# Antibody Fv designs against a Fibrobacter FISUMP domain-containing protein

Target sequence, possibly one domain of the full protein: GRLYNFENAKKACLEGFHMPTKAEWNELLAFAGKEKQVGTVLKAGYGWDPIKGTNNYGNGKDELGFGAKAGGAHFAKSDVPLKERKFEAAGQKAFFWTAEGEVLVFFHDKDIAKFEKFNPEYGASLRCIKD

Starting Fv: VH: EVQLQQSGAELVRAGSSVKMSCKASGYFFTGVIMNWVKQRPGQGLEWIGYIKPIFDEAKYNEKFKGKTTLTVDKSSSTAYMQLRSLTSEDSAVYFCARTRPIMFRKREDYWGQGTTLTVSS VL: DIQMTQTTSSLSASLGDRVTISCRASQDVDDTLNWYQQKPDGTVSLLIYYASRLYSGVPSRFSGSGSGTDYSLTISNLEQEDIATYFCQQRNSVPYTFGGGTKLEIK

The two are predicted to dock like this:
């Protein structure tokens, strides 16, 4: 999917939809399972990079149809050198905006998800949900 | 609009078992959690446990482990609660309550009308 | 287990009044707190989730506030249909415990 900076993410959902809050994300995480298996349940079954030092891909099982894709992030403003303005962590991580301006992060090599602070000018994935 | 229809009132003897049902008017969706709640007169609400139909996964309040078995029949959109080794302390109204996290679609929270259980000695 | 305390077991108020019902948790519940209304006929419905989010279809005269261990439900401009018992519930950790309830009567 497309990556958005925070200001664009706040405006991107169609009428009748909104960007999820941390509380709404936490409800999904609690449903998906215990603290150590949410990645397996929620990650897409494809598109995640191999786990270093193994023959295994970091794909999840997508057991709930959420299908988190390893879309990575865009870490730099337009005035940063082009080499520094790359789609970091594609295949390795998924970053999803929360309404509070943090991101929820999934990992190819870990079975957790966690909230992290994120520069609002960086690009991250947006998942709109129905009001 | 989802409705939850619970089975009728039960009068049973101490020591026996009872199985009560909670039927959803639609089908179970991904992300549904069916909770069960006990209410004794004058004692408020007490959470018994939940079941997640997609995983066939139940979790219980420790107080009710051993007393209670939660199951589902997805084809009939019906959740069941069995109580065993009944005593007068089990006399109560029992509710089923369906929730669905907003991330799966929109938030749902619906309660059934309750099933009254009376345990006689 | 997290204990939920509603110290006021009953309230009496007049139509049009504003009332506040308190709920205290024995430990921080990280705003994972619901408020429910139980009508005299036994019908239970959700009013507020995540401490302050109004459930769809619930009148805006209901509001929730608080954080940490201390939470409140406020009902403004009381109406006849607000005669009910109100329960808080934490969903932070299993078992998902309820408060003892606060019965609201209208004079």
């Amino acid at each position: 999917g497309r990556l958005y900076n925070f200001e664009n993410a706040k405006k991107a959902c169609l009428e009748g939809f909104h960007m999820p809050t941390k509380a709404e994300w936490n409800e999904l995480l609690a449903f998906a399972g215990k603290e150590k298996q949410v990645g397996t349940v929620l990650k897409a079954g494809y598109g995640w990079d191999p786990i270093k030092g193994t023959n295994n891909y970091g794909n999840g099982k997508d057991e709930l149809g959420f299908g988190a894709k390893a879309g990575g992030a865009h870490f730099a403003k337009s005035d940063v050198p082009l080499k520094e303005r790359k789609f970091e962590a594609a295949g390795q991580k998924a970053f999803f905006w929360t309404a509070e301006g943090e991101v929820l992060v999934f990992f190819h090599d870990k079975d957790i998800a966690k909230f992290e602070k994120f520069n609002p000018e960086y690009g991250a994935s947006l998942r709109c949900i129905k009001d | 609009e989802v409705q939850l229809q619970q089975s009728g009132a039960e009068l049973v003897r101490a020591g026996s078992s009872v199985k009560m049902s909670c039927k959803a008017s639609g089908y179970f969706f991904t992300g549904v959690i069916m909770n069960w709640v006990k209410q004794r007169p004058g004692q408020g609400l007490e959470w018994i446990g939940y079941i997640k139909p997609i995983f066939d996964e139940a979790k219980y309040n420790e107080k009710f482990k051993g007393k209670t078995t939660l199951t589902v029949d997805k084809s009939s959109s019906t959740a069941y609660m069995q109580l065993r080794s009944l005593t007068s302390e089990d006399s109560a109204v029992y509710f089923c309550a369906r929730t669905r996290p907003i991330m799966f679609r929109k938030r749902e929270d619906y309660w059934g009308q309750g099933t009254t259980l009376t345990v006689s000695s | 287990d997290i204990q939920m305390t509603q110290t006021t077991s009953s309230l009496s108020a007049s139509l049009g009044d504003r009332v506040t019902i308190s709920c205290r948790a024995s430990q921080d519940v990280d705003d994972t707190l619901n408020w429910y209304q139980q009508k005299p006929d036994g019908t239970v419905s959700l009013l507020i989730y995540y401490a302050s989010r109004l459930y769809s279809g619930v009148p805006s005269r209901f509001s929730g506030s608080g954080s940490g261990t201390d939470y409140s439900l406020t009902i403004s401009n009381l109406e006849q249909e607000d005669i009910a018992t109100y329960f808080c519930q934490q969903r932070n950790s299993v078992p998902y415990t309820f408060g003892g309830g606060t019965k609201l009567e209208i004079k």

The site comprises a helical stretch from Ala23 to Ala32 and nearby residues, including His18, Pro20, Glu63, Leu64, Phe66 and Ile129 to Asp131. At the start, CDR-H3 lies along the helix, CDR-H1 and CDR-H2 gather around Phe31, and CDR-L2 meets Ala23 and Glu24.

Binder residues carry H: or L: for the heavy or light chain, and target residues have no prefix. Numbering is sequential along each chain. All structures and outcomes are computed, with no experiment behind them. Each design is made from the incumbent, the best so far, and compared with it.

## Design 1: H:G31S and H:F55Q

The calculation disfavors H:G31S with H:F55Q. Originally H:Gly31 grazes Phe31, while H:Phe55 rests against Phe31, Glu63 and Leu64. The new design has no reliable pose, so its contacts cannot be read. Losing a ring beside hydrophobic residues is a plausible cost, but either replacement could be responsible. The starting Fv stays.

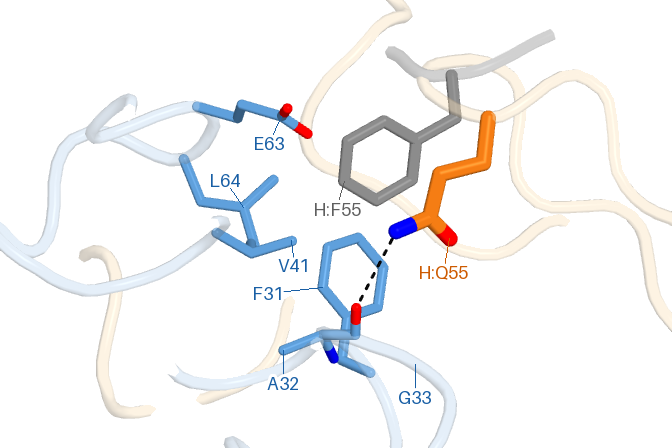
H:F55Q near Phe31, Glu63 and Leu64, with the old side chain gray, the new one orange and target residues blue. These views use one predicted model apiece and draw its polar contacts as dashes; the discussion ignores those that don't recur across predictions.

## Design 2: L:Y50F

With L:Y50F, the modelled interface improves. The CDR-L2 tyrosine contacts only Ala23, whereas phenylalanine also reaches Glu24 and Glu27. Removing the hydroxyl may let the ring settle against the nonpolar stems of these glutamates. This design becomes the incumbent.

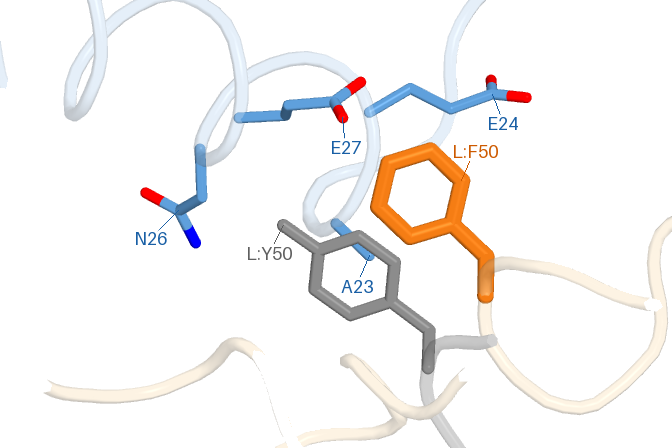
L:Y50F beside Ala23, Glu24 and Glu27.

## Design 3: L:D30E

L:D30E ranks higher and is carried forward. Both acids make only marginal contact with Ala23 and Asn26 from CDR-L1, and the backbone hydrogen bond from H:Ile102 to Glu27 disappears. The contacts do not explain the gain.

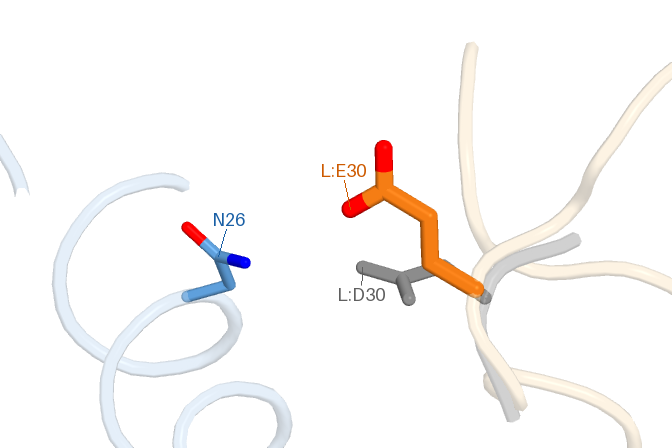
L:D30E near Asn26.

## Design 4: H:I33L and H:R105G

Combining H:I33L and H:R105G leaves the ranking essentially unchanged. Leucine sits against Phe31 as isoleucine does, and glycine gives up the arginine's glancing contact with Lys130. Elsewhere, L:Arg53 gains contact with His18 and H:Phe55 loses Phe31. Neither replacement is kept.

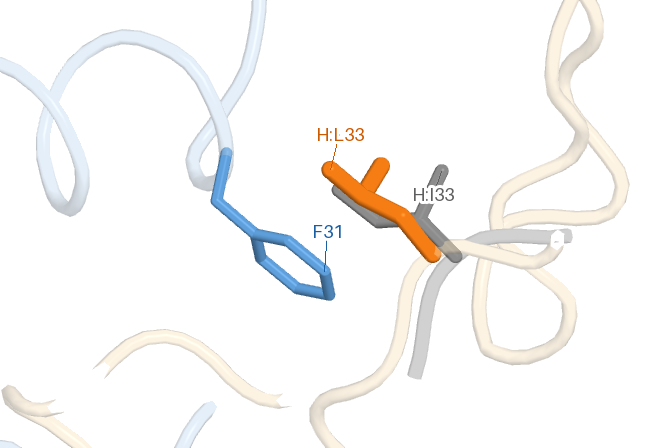
H:I33L beside Phe31.

## Design 5: H:G31K and H:I33L

The pair H:G31K and H:I33L is favored by the calculation. Where glycine only brushes Phe31, lysine lies along Leu64 and hydrogen-bonds to its backbone. H:Leu33 maintains the Phe31 contact. The H:Ile102 backbone bond to Glu27 returns, while H:Thr30 loses Leu64 and H:Met103 loses Glu24.

Lysine's long stem and terminal donor plausibly suit a leucine with an accessible backbone, although it is not tested alone. Both replacements enter the incumbent.

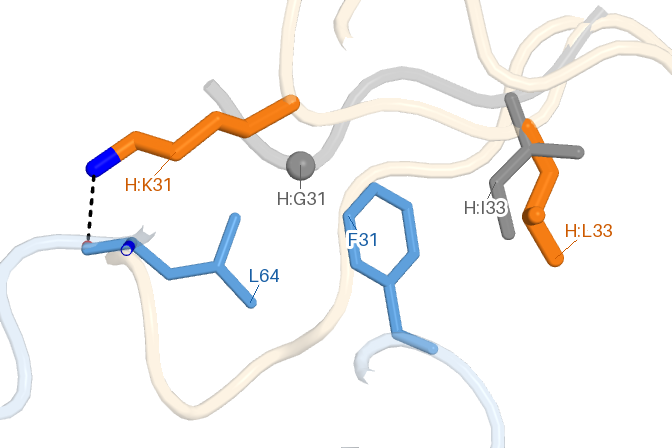
H:G31K and H:I33L with Phe31 and Leu64.

## Design 6: L:F50T

The modelled interface deteriorates with L:F50T. Phenylalanine spans Ala23, Glu24 and Glu27, but threonine makes no lasting contact, and the H:Ile102 bond to Glu27 is lost. A short side chain apparently cannot reach the helix from here. L:Phe50 stays.

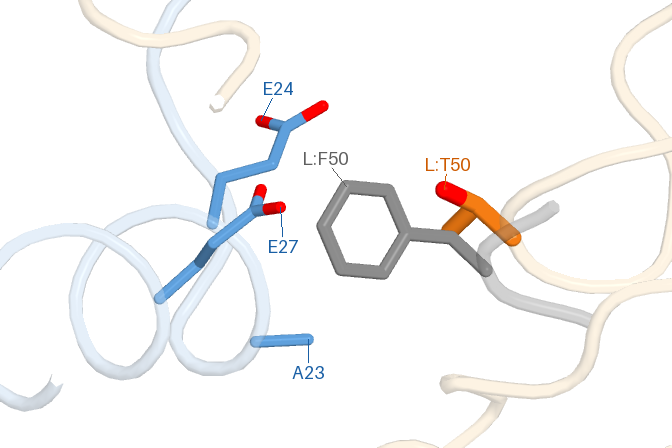
L:F50T facing Ala23, Glu24 and Glu27.

## Design 7: H:V32I and H:F55V

Together, H:V32I and H:F55V rank far lower. Either residue at H:32 merely skims Phe31. At H:55, the incumbent's ring contacts Phe31 and Leu64, and valine holds neither. This suggests that hydrophobicity without reach is insufficient, though the isoleucine may share the cost. Both are discarded.

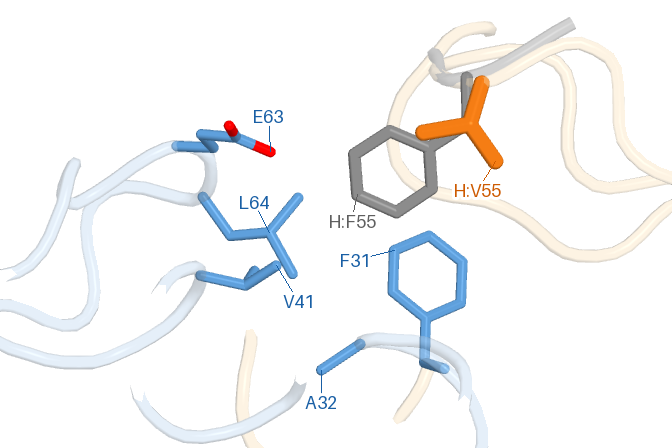
H:F55V near Phe31, Glu63 and Leu64.

## Design 8: H:K31Y and L:R53G

H:K31Y with L:R53G is predicted to destabilize the complex. Tyrosine retains contact with Leu64 but lacks the lysine's bond to its backbone. Glycine removes the arginine's salt bridge to Glu24 and hydrogen bond to His18. H:Ile102 also loses its Glu27 bond and Ile129 contact. Polar anchors vanish on both chains, so the penalty cannot be assigned to one replacement. The incumbent stands.

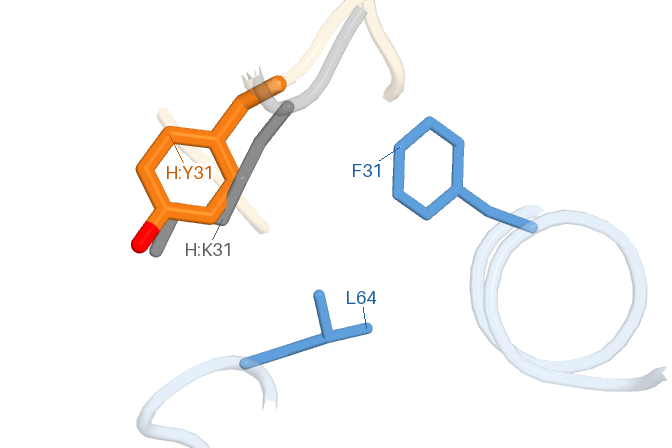
H:K31Y beside Phe31 and Leu64.

## Design 9: H:I102V and H:M103F

Introducing H:I102V and H:M103F is computed to be favorable. In CDR-H3, methionine contacts Pro20, Trp25, Leu28 and Ile129. Phenylalanine keeps these and adds Glu24 and Phe66. The smaller valine retains Glu24 and the backbone bond to Glu27 but releases Ile129, and L:Arg53 loses its bond to His18.

The ring probably fills this largely hydrophobic pocket more completely, perhaps helped by a smaller neighbor. The two replacements advance together.

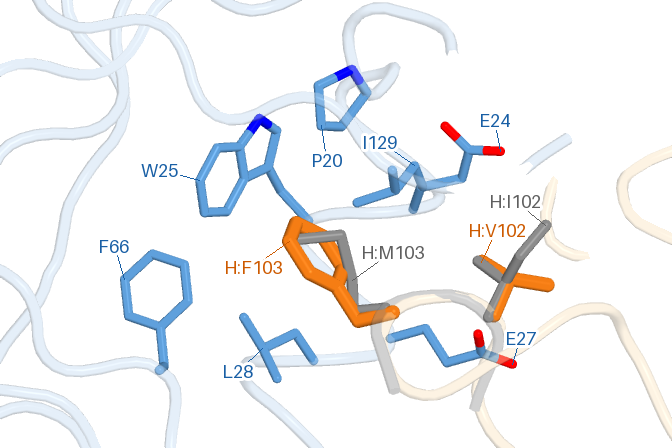
H:M103F and H:I102V among Pro20, Glu24, Trp25, Glu27, Leu28, Phe66 and Ile129.

## Design 10: L:Y96Q

The calculation is indifferent to L:Y96Q. Neither residue at this CDR-L3 position consistently contacts the target, which fits the lack of effect. The incumbent keeps its tyrosine.

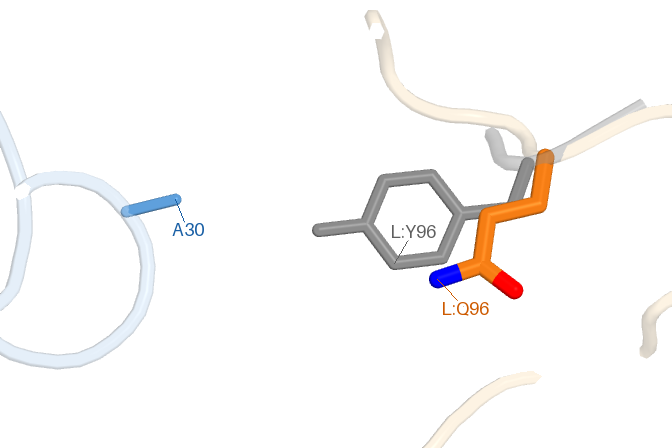
L:Y96Q with Ala30.

## Design 11: H:F55Y and L:F50W

A design carrying H:F55Y and L:F50W ranks lower. Tyrosine preserves the incumbent's contacts with Glu63 and Leu64 and adds a hydrogen bond to Glu63. Tryptophan covers Ala23, Glu24 and Glu27, just as phenylalanine does. These contacts do not account for the decline, though larger, more polar rings might carry a cost in fit or desolvation. Both phenylalanines remain.

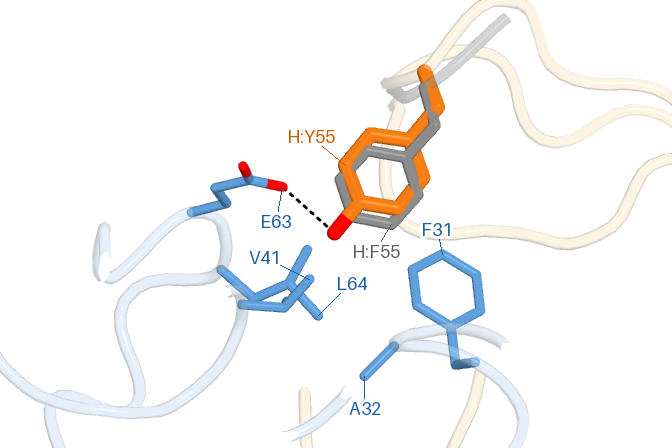
H:F55Y near Phe31, Glu63 and Leu64.

## Design 12: L:E30D

Reverting with L:E30D makes no appreciable difference to the ranking. In the current incumbent, glutamate hydrogen-bonds to Asn26, while the shorter aspartate only grazes Ala23 and Asn26. The bond seems to contribute little, and the advantage seen in design 3 does not recur in this background. L:Glu30 stays.

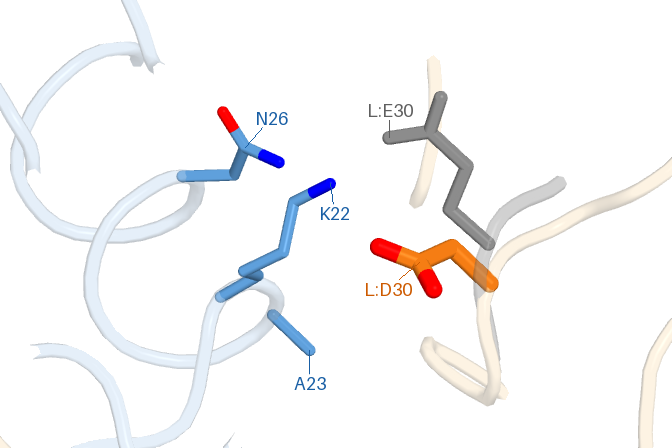
L:E30D near Lys22, Ala23 and Asn26.

## Design 13: H:V102R and L:F50P

H:V102R plus L:F50P is strongly disfavored by the calculation. Arginine exchanges the valine's packing against Glu24 for a salt bridge and keeps the backbone bond to Glu27. Proline abandons the ring's contacts with Ala23, Glu24 and Glu27. Design 6 makes the missing ring a likely contributor, but proline may also strain the loop, and arginine's own effect is unresolved. Neither is adopted.

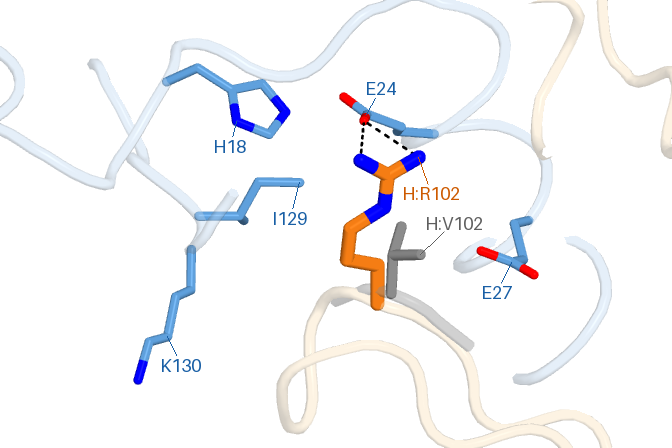
H:V102R near His18, Glu24, Glu27, Ile129 and Lys130.

## Design 14: H:R105G, H:K106S and L:E30D

The combination of H:R105G, H:K106S and L:E30D is predicted to stabilize the complex. Glycine makes no steady contact but removes a positive charge close to Lys130. Serine hydrogen-bonds to the backbone of Asp131, which the lysine only skirts. Aspartate gives up the Asn26 bond, and H:Val102 gains contact with Ile129.

L:E30D alone is neutral in design 12, which points toward the CDR-H3 pair. Relief of repulsion and the new bond may both help, although H:R105G brings no net gain in design 4. All three are kept.

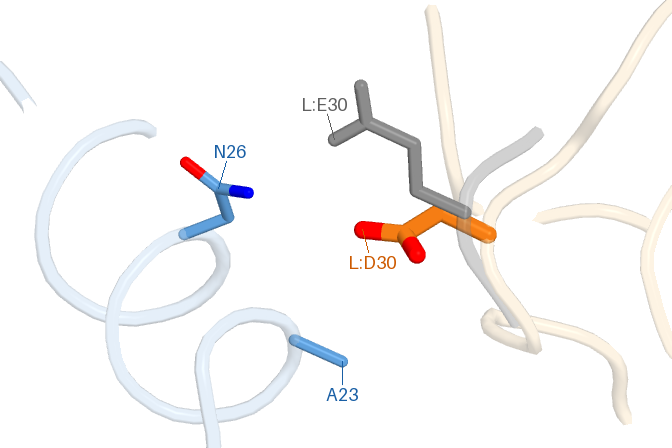
L:E30D beside Ala23 and Asn26.

## The resulting Fv

Design 14 is the overall best, ranking far above the start with a confidently predicted interface. It carries H:G31K, H:I33L, H:I102V, H:M103F, H:R105G, H:K106S and L:Y50F.

Final sequence: VH: EVQLQQSGAELVRAGSSVKMSCKASGYFFTKVLMNWVKQRPGQGLEWIGYIKPIFDEAKYNEKFKGKTTLTVDKSSSTAYMQLRSLTSEDSAVYFCARTRPVFFGSREDYWGQGTTLTVSS VL: DIQMTQTTSSLSASLGDRVTISCRASQDVDDTLNWYQQKPDGTVSLLIYFASRLYSGVPSRFSGSGSGTDYSLTISNLEQEDIATYFCQQRNSVPYTFGGGTKLEIK

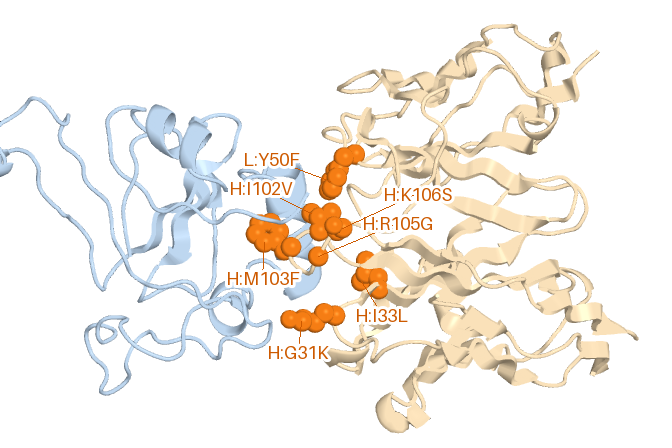
The whole final complex, with the target pale blue, the binder pale orange and side chains that differ from the start as orange spheres.

## What the predictions favor at this site

The modelled interface has a hydrophobic center. H:Phe103 occupies the pocket lined by Pro20, Trp25, Leu28, Phe66 and Ile129, beside a compact H:Val102. H:Leu33, H:Ile54, H:Pro101 and H:Phe104 surround Phe31. Phenylalanine is the preferred residue among those tried at L:50, against the helix, and at H:55, against Glu63 and Leu64, although the H:55 evidence comes only from paired replacements.

Polar contacts frame this center. L:Arg53 and H:Arg107 pair with Glu24 and Glu27. H:Lys31 bonds to the backbone of Leu64, H:Lys52 to that of Ala30 and Phe31, and H:Ser106 to that of Asp131. L:30 accepts either acid in the later background, and L:96 tolerates glutamine.

The predictions argue against short side chains at L:50 and H:55 and, more tentatively, against enlarging both rings, removing H:Lys31 and L:Arg53 together, or placing positive charge beside Lys130. An added hydrogen bond or salt bridge does not by itself ensure a better predicted complex.